# Side-chain replacements in a nanobody against a peptidase S1 domain-containing protein

The nanobody covered a surface made of short strands and their neighbouring loops on a peptidase S1 domain-containing protein from Eubacteriales. The patch included a tryptophan, a proline, small residues and the leucine that ends the chain.

Target sequence: MIGWGTATLGNPSMKKCAFCKYWYDPTCEMIAPSTAGRWKYKMGVKRPCRLKKNVEMKSSISCSNFECKL

Starting nanobody: QVKLQQSGGGLVQPGGSLRLSCAASESISNVNMMGWYRQAPGNQRELVATILRTGKAFYADSVKGRFTISRDNAKNTVYLQMNNLEPGDTAVYYCNLVRGEGGLTFSEYWGQGTQVTVSS

A model of the two together, with the target as the first chain:
Amino acid sequence: MIGWGTATLGNPSMKKCAFCKYWYDPTCEMIAPSTAGRWKYKMGVKRPCRLKKNVEMKSSISCSNFECKL
Amino acid sequence: QVKLQQSGGGLVQPGGSLRLSCAASESISNVNMMGWYRQAPGNQRELVATILRTGKAFYADSVKGRFTISRDNAKNTVYLQMNNLEPGDTAVYYCNLVRGEGGLTFSEYWGQGTQVTVSS
């Protein structure tokens, strides 16, 4: 069930909770680099978002308040 | 414009060790990530290791347990310690630096490359 989605550094595809500094993943276990400028993230994972009163958000959801943790 | 100067490669026997260095022309304390990539003839450049500003390190499966990436902010240098080297590690190794410029904009810089050859 859990697959890896992809994102490109500097691209709107990075605007996902998995890469957001407010989405709970302090050890960065839900993301990994793949090739130069390319990242992957675990899809289907839910974690609290600090900006949404710790409501659990899927890793793949786009967020208007996104700030990149990288 | 960040410049990356690499050193530390060479020829080593299987089972041996090498330490690669990559010195940046500017402070690396606020750099978002630095890493090492490698490219063997006829292959695409592949990720070896990446280290984030926080110190979190990522490794390719093929090098886990054998290679360690580290950084020394005082010397503006990132290192790759390579232990238990195998012939399959033979490649040109490239240092990479990625700096955020604001928003989703990132600048990417590459070192000149250094040859590592593992041969008996």

All structures and effects on binding came from a predictive model, and none was measured. Numbering runs sequentially along each chain and follows no antibody scheme. Every replacement was made in the binder and compared with the parent sequence, the best design up to that point.

## Methionine 33 to isoleucine

The methionine 33 to isoleucine variant was predicted to bind more strongly than the parent sequence. In CDR1, methionine had rested against target Trp39 and Leu70. Isoleucine kept both and added Leu9, suggesting that its branched shape suited this hydrophobic cluster. Binder Thr50 also gained target Pro33, while binder Lys56 lost its packing against target Cys28. This design became the parent sequence.

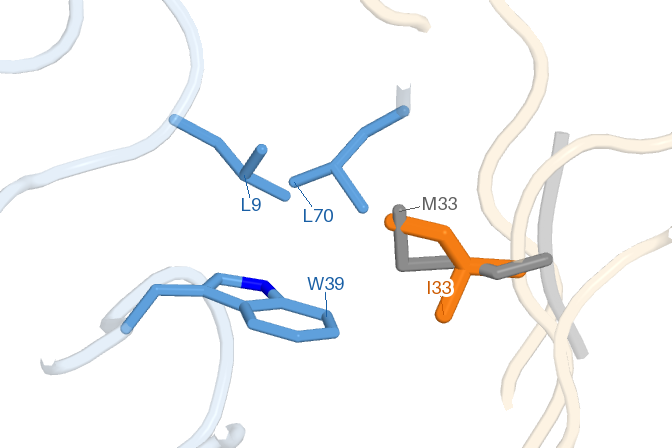
Methionine 33 to isoleucine beside target Leu9, Trp39 and Leu70, with the old side chain gray, the new one orange and target residues blue. Each close-up shows one of several predicted models, with close polar atoms joined by dashes; the discussion ignores those that don't recur across predictions.

## Asparagine 32 to phenylalanine

With asparagine 32 to phenylalanine, predicted affinity fell below that of the parent sequence. This CDR1 asparagine had touched target Leu70 and hydrogen-bonded to its backbone. Phenylalanine kept only the nonpolar contact, and its bulky ring may have offered too little in exchange. The replacement was dropped.

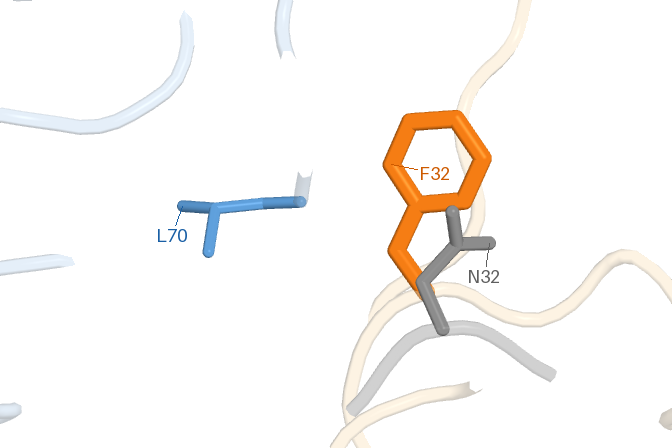
Asparagine 32 to phenylalanine beside target Leu70.

## Phenylalanine 58 to isoleucine and leucine 104 to asparagine

Compared with the parent sequence, the binder carrying this pair showed a large predicted loss of affinity. Phe58 in CDR2 had covered target Ala32, Pro33 and Trp39, and Leu104 in CDR3 had met target Gly10, Lys15 and Phe66. The variant could not be placed reliably, so its contacts were unknown, and either change could have been responsible.

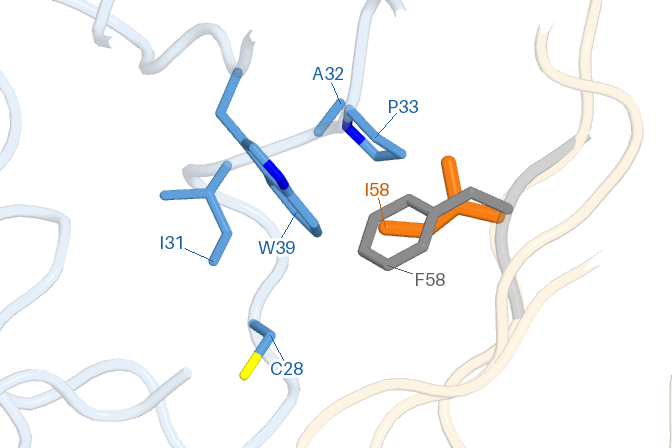
Phenylalanine 58 to isoleucine with target Ala32, Pro33 and Trp39.

## Threonine 50 to glycine and lysine 56 to tyrosine

These two CDR2 replacements sharply lowered predicted affinity. Thr50 had leaned on target Pro33, whereas Lys56 had only grazed target Thr27, Cys28 and Glu29. No dependable binding arrangement emerged. Glycine may have left a gap or loosened the backbone, but its effect was not separated from the tyrosine's.

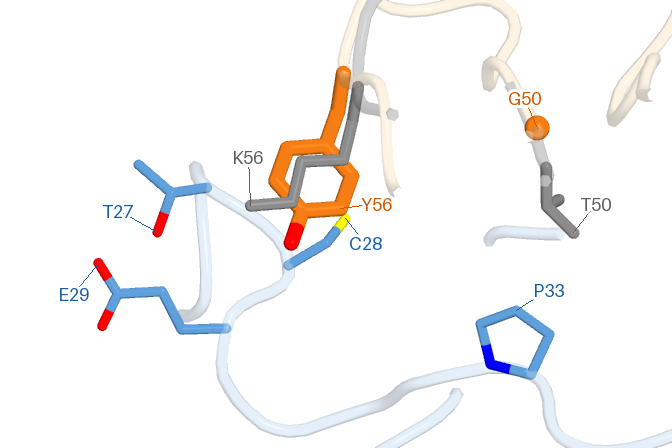
Threonine 50 to glycine and lysine 56 to tyrosine near target Thr27, Cys28, Glu29 and Pro33.

## Lysine 56 to tyrosine and leucine 104 to threonine

With both replacements in place, the binder was predicted to hold the target much more loosely. Unlike the lysine, Tyr56 lay firmly against target Thr27 and Cys28 and hydrogen-bonded to the Thr27 backbone. Thr104, however, lost target Phe66 and only brushed Gly10 and Lys15, while binder Thr50 lost target Pro33. These losses may have outweighed the tyrosine's contacts and several gains elsewhere.

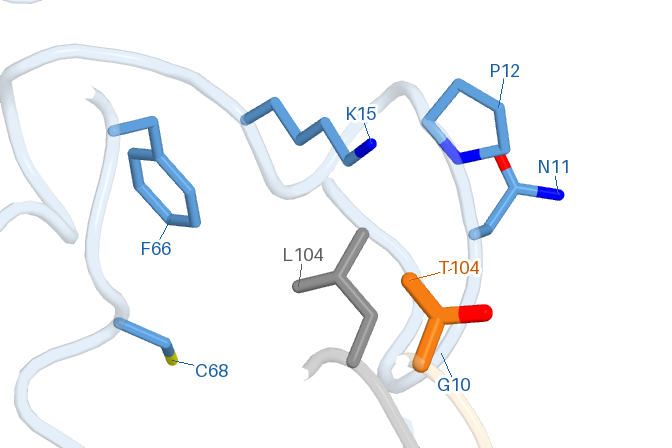
Leucine 104 to threonine with target Gly10, Lys15 and Phe66.

## Phenylalanine 58 to valine and leucine 104 to serine

The complex bearing this pair was predicted to be far looser than with the parent sequence, and its geometry was uncertain. Both side chains became smaller, plausibly leaving too little nonpolar surface to cover target Pro33 and Trp39 at one site and Phe66 at the other.

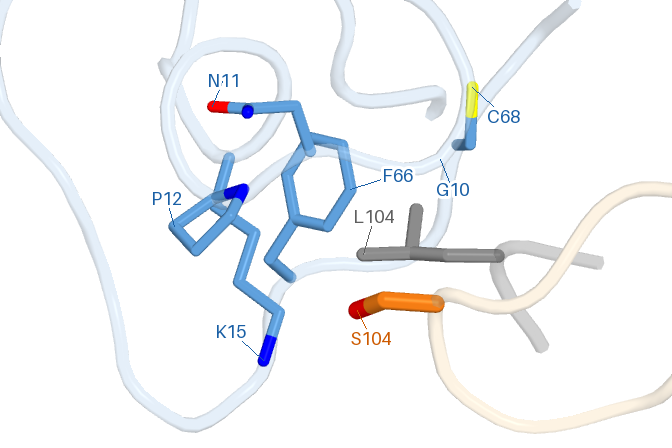
Leucine 104 to serine with target Gly10, Lys15 and Phe66.

## Phenylalanine 58 to lysine and valine 98 to tryptophan

Binding of this double variant was predicted to be weaker than that of the parent sequence. The binder shifted, and Lys58 made no lasting contact. In CDR3, Val98 had skimmed target Leu9, but Trp98 reached target Pro33 and Trp39, which Phe58 had covered before. The new ring may have partly compensated, although binder Ile33 lost target Leu9 and binder Leu52 lost target Trp39.

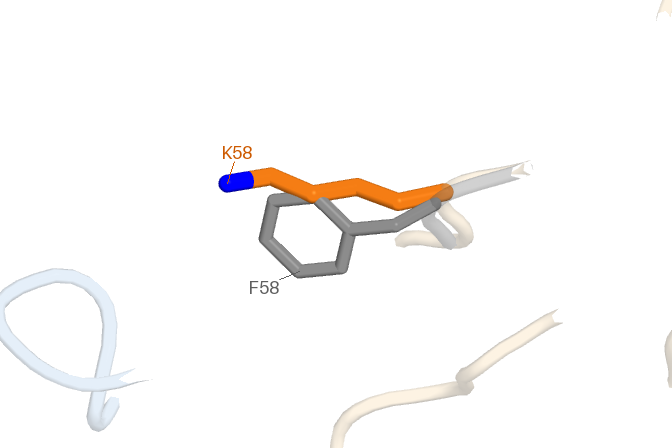
Phenylalanine 58 to lysine, with the old binder laid onto the new pose and no target residue near enough to draw.

## Leucine 52 to aspartate and phenylalanine 58 to asparagine

Predicted affinity was greatly diminished by these replacements, and the model found no convincing complex. Leu52 in CDR2 had touched target Cys28, Trp39 and Leu70, sharing Trp39 with binder Phe58. Burying a charge and an amide against this largely nonpolar surface would probably be costly.

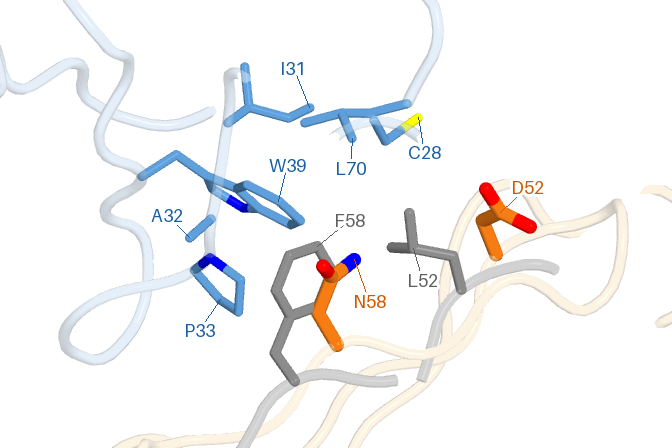
Leucine 52 to aspartate and phenylalanine 58 to asparagine with target Cys28, Pro33, Trp39 and Leu70.

## Leucine 52 to methionine and phenylalanine 106 to glutamate

Against the parent sequence, this design showed a steep predicted loss of affinity and no trustworthy placement. Methionine preserved the hydrophobic character of position 52, while glutamate put a charge where CDR3 Phe106 had met target Leu9. The charge seemed the likelier cause, though neither change was tested alone.

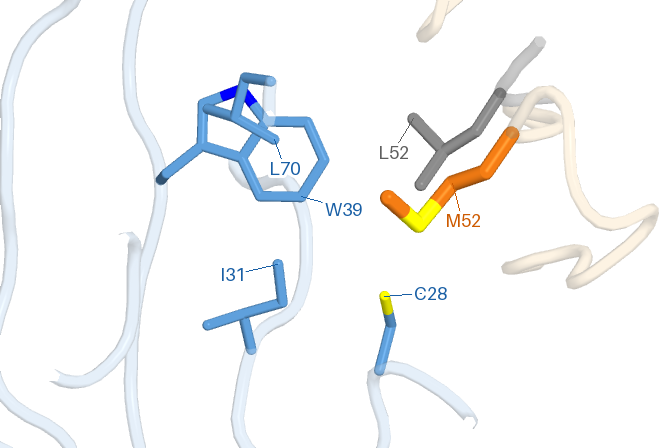
Leucine 52 to methionine with target Cys28, Trp39 and Leu70.

## Phenylalanine 58 to methionine and leucine 104 to lysine

Together these replacements lowered predicted affinity heavily and left the binding mode unresolved. Methionine lacked the flat ring that had covered target Pro33 and Trp39, and lysine introduced a positive charge where leucine had touched target Lys15. Either might have destabilized the interface.

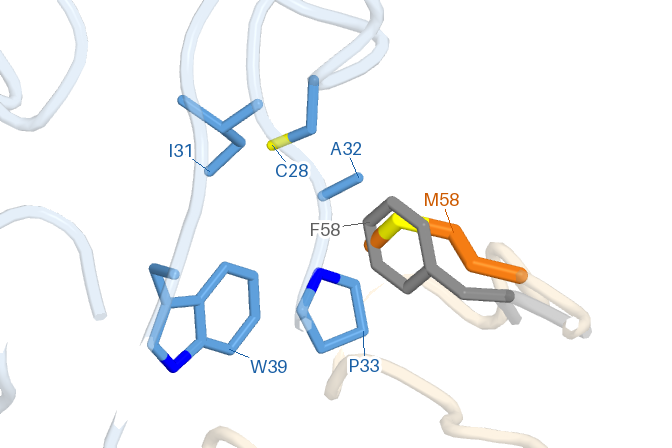
Phenylalanine 58 to methionine with target Ala32, Pro33 and Trp39.

## Phenylalanine 106 to leucine

After phenylalanine 106 to leucine, the binder was expected to bind more loosely. Leucine kept the ring's contact with target Leu9 and added Gly10, so the contacts did not explain the decline. Hydrophobicity alone was apparently insufficient here, and phenylalanine stayed.

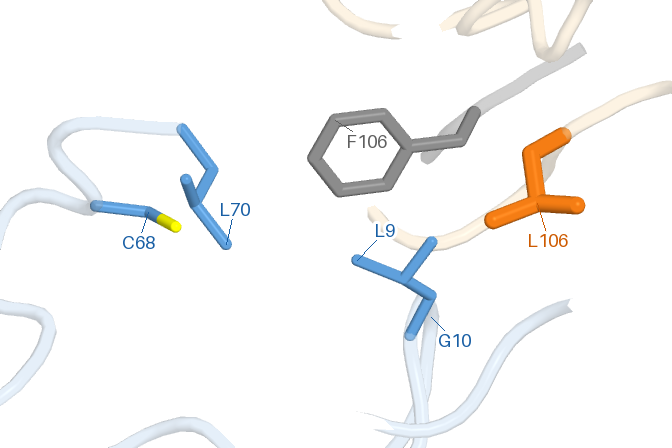
Phenylalanine 106 to leucine with target Leu9 and Gly10.

## Asparagine 32 to aspartate and phenylalanine 58 to leucine

The modelled complex with this pair was much looser than with the parent sequence, and too uncertain for contacts to be read. Aspartate could not donate a side-chain hydrogen bond to the backbone of target Leu70, and leucine removed the ring beside target Trp39. Their separate costs were unknown.

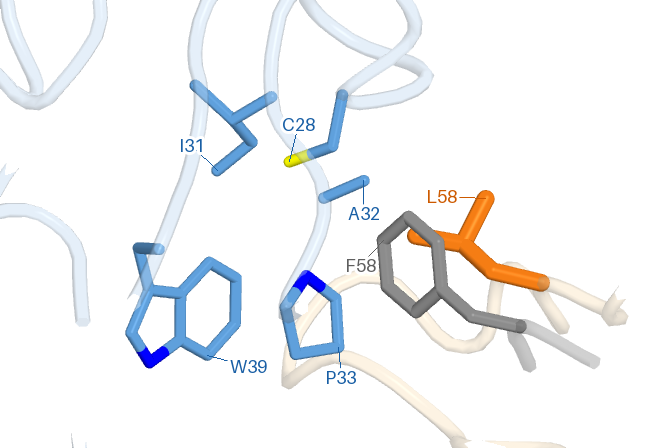
Phenylalanine 58 to leucine with target Ala32, Pro33 and Trp39.

## Phenylalanine 58 to leucine and leucine 104 to isoleucine

This variant's predicted binding was far weaker than that of the parent sequence. Leu58 kept target Pro33 and Trp39 but lost Ala32. Ile104 retained leucine's partners, added target Asn11 and Pro12, and formed a backbone-to-backbone hydrogen bond with Gly10. Those additions did not rescue the design. Suspicion fell on the missing ring, since every design lacking Phe58 had fared worse, though always alongside a second change.

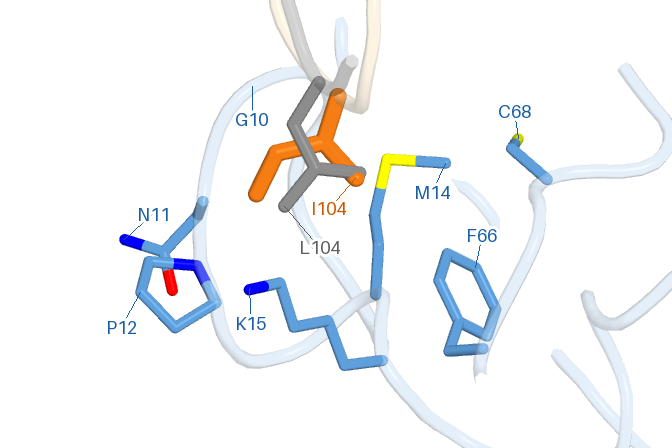
Leucine 104 to isoleucine with target Gly10, Asn11, Pro12, Lys15 and Phe66.

## Leucine 104 to methionine

With leucine 104 to methionine, predicted affinity stayed about level with the parent sequence. Methionine met the same target residues, Gly10, Lys15 and Phe66, suggesting that another nonpolar chain of similar size could fill the site. With no clear gain, leucine was kept.

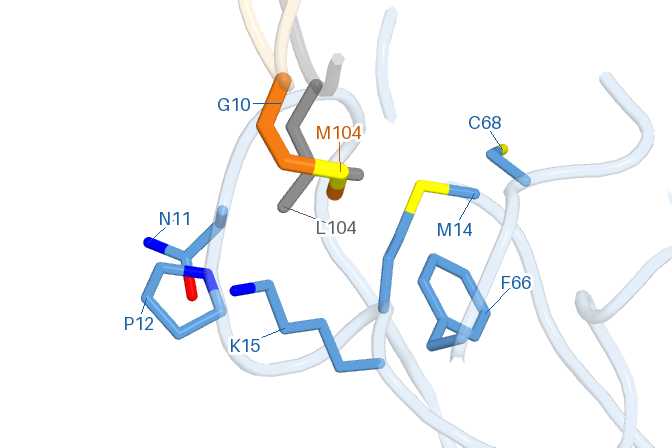
Leucine 104 to methionine with target Gly10, Lys15 and Phe66.

## Asparagine 32 to serine and lysine 56 to tyrosine

Relative to the parent sequence, the binder carrying this pair showed a predicted loss of affinity. Serine lost the hydrogen bond to target Leu70 and scarcely reached that residue. Tyr56 again engaged target Thr27 and Cys28, including the backbone hydrogen bond, and binder Thr50 again lost target Pro33. The tyrosine's gains may therefore have carried a cost nearby.

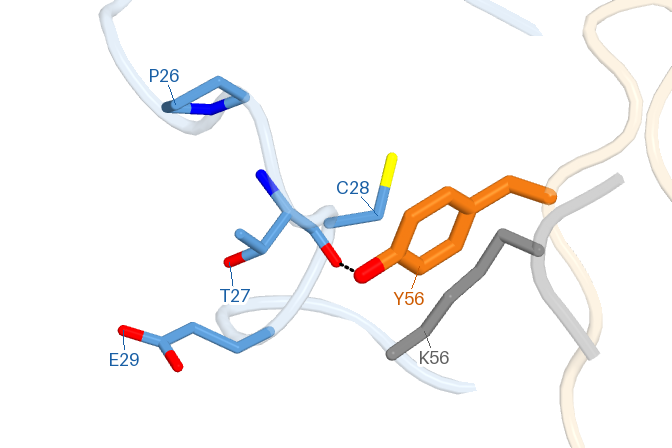
Lysine 56 to tyrosine with target Thr27, Cys28 and Glu29.

## Asparagine 32 to serine and glutamate 108 to arginine

This combination cut predicted affinity severely, and no reliable complex was obtained. Glu108 in CDR3 had lightly touched target Ala36 and Gly37. Reversing its charge may have compounded a weakened hold on target Leu70, but no modelled contacts were available to support this.

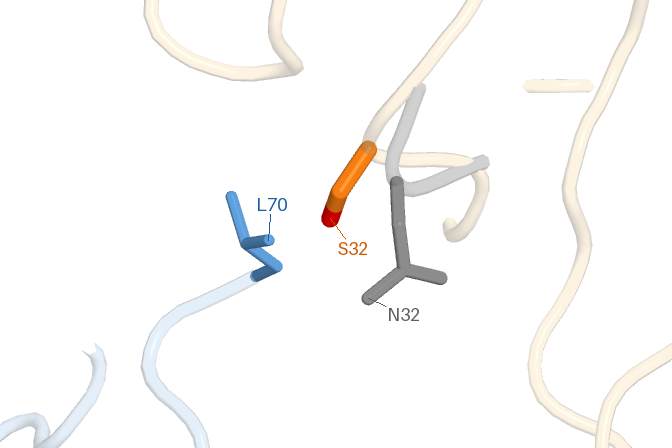
Asparagine 32 to serine beside target Leu70, with the variant laid onto the earlier design's pose.

## Asparagine 32 to proline and threonine 54 to isoleucine

Once these replacements were made, the binder was predicted to bind more tightly. Proline stayed against target Leu70 without the hydrogen bond, so that bond was dispensable in this setting. In CDR2, Thr54 had made no persistent contact, whereas Ile54 reached target Thr27 and Cys28. Binder Lys56 also formed a salt bridge with target Glu29, and binder Phe58 and Val98 gained target Ile31 and Leu9, respectively. A stiffer CDR1, added nonpolar contact or both could have helped. The pair entered the parent sequence.

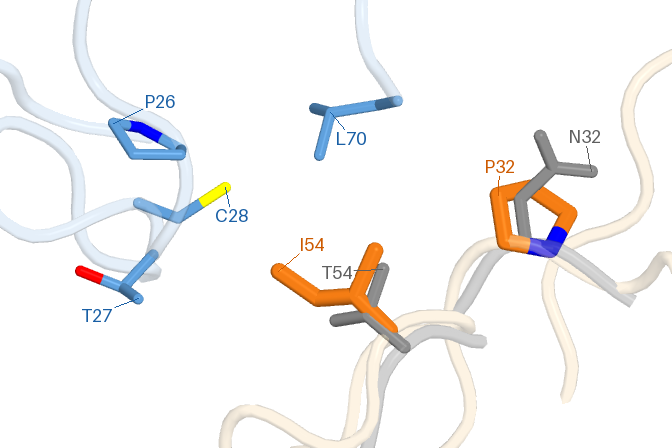
Asparagine 32 to proline and threonine 54 to isoleucine with target Thr27, Cys28 and Leu70.

## Alanine 57 to arginine and glutamate 108 to methionine

The complex bearing this pair was predicted to be tighter than with the parent sequence. Met108 settled against target Ala36, which glutamate had only brushed, and a nonpolar chain plausibly suited that methyl group better. Neither alanine nor arginine at CDR2 position 57 held a stable contact, although an indirect contribution remained possible. Both replacements were carried forward.

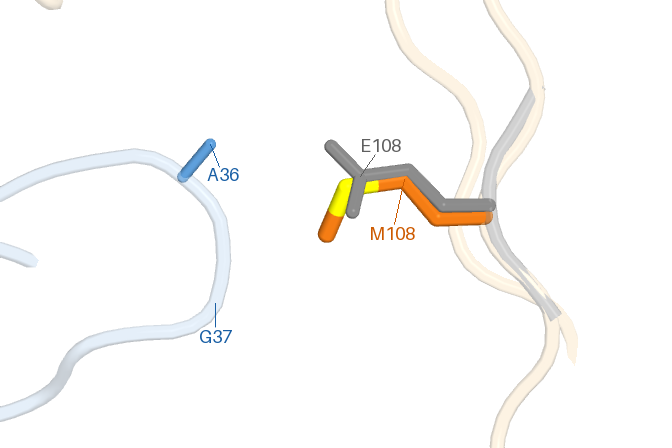
Glutamate 108 to methionine with target Ala36 and Gly37.

## Arginine 99 to lysine

The arginine 99 to lysine variant was predicted to bind about as well as the parent sequence. Neither side chain at this CDR3 position engaged the target consistently, and the positive charge was conserved, which probably explained the similarity. Arginine was retained.

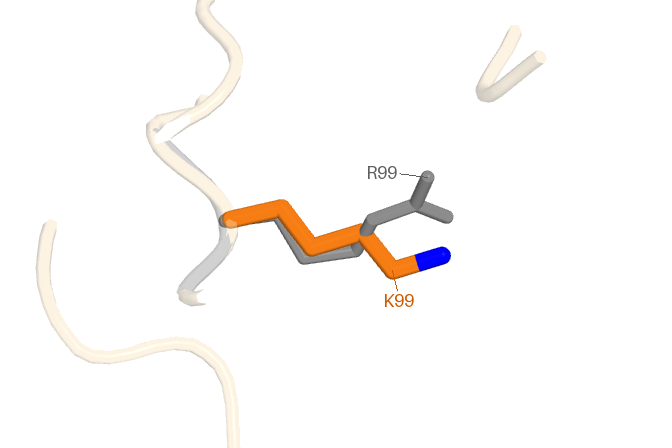
Arginine 99 to lysine, with no target residue near enough to draw.

## The resulting nanobody and the target's preferences

The best design combined Pro32, Ile33, Ile54, Arg57 and Met108. It was predicted to bind far better than the starting nanobody, with a confidently modelled interface.

Final sequence: QVKLQQSGGGLVQPGGSLRLSCAASESISNVPIMGWYRQAPGNQRELVATILRIGKRFYADSVKGRFTISRDNAKNTVYLQMNNLEPGDTAVYYCNLVRGEGGLTFSMYWGQGTQVTVSS

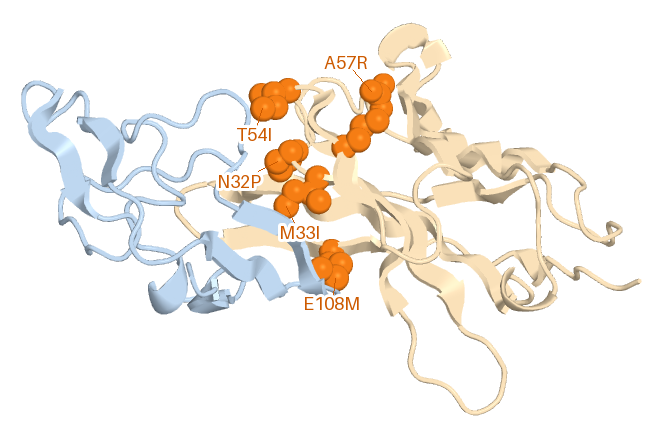
The whole final complex, with the target pale blue, the binder pale orange and side chains that differ from the start as orange spheres.

The predictions favored broad nonpolar cover of target Leu9, Pro33, Trp39 and Leu70. On the binder, this meant branched Ile33 and Leu52, an aromatic ring at 58, and Thr50 against target Pro33. In CDR3, they favored leucine or methionine at 104, facing target Gly10, Lys15 and Phe66, and phenylalanine over leucine at 106. Framework Tyr37, Leu47 and Trp110 covered the target stretch from Pro33 to Ala36, with Tyr37 hydrogen-bonding to the Ala36 backbone.

Around this core, the predictions favored binder Pro32 at target Leu70, Ile54 at Cys28, Lys56 paired with Glu29, and Met108 at Ala36, although the new residues here were only tested in pairs. They argued against phenylalanine at binder position 32 and, on evidence from double replacements, against tyrosine at 56, losing the ring at 58, and polar or charged side chains at 52, 104 and 106.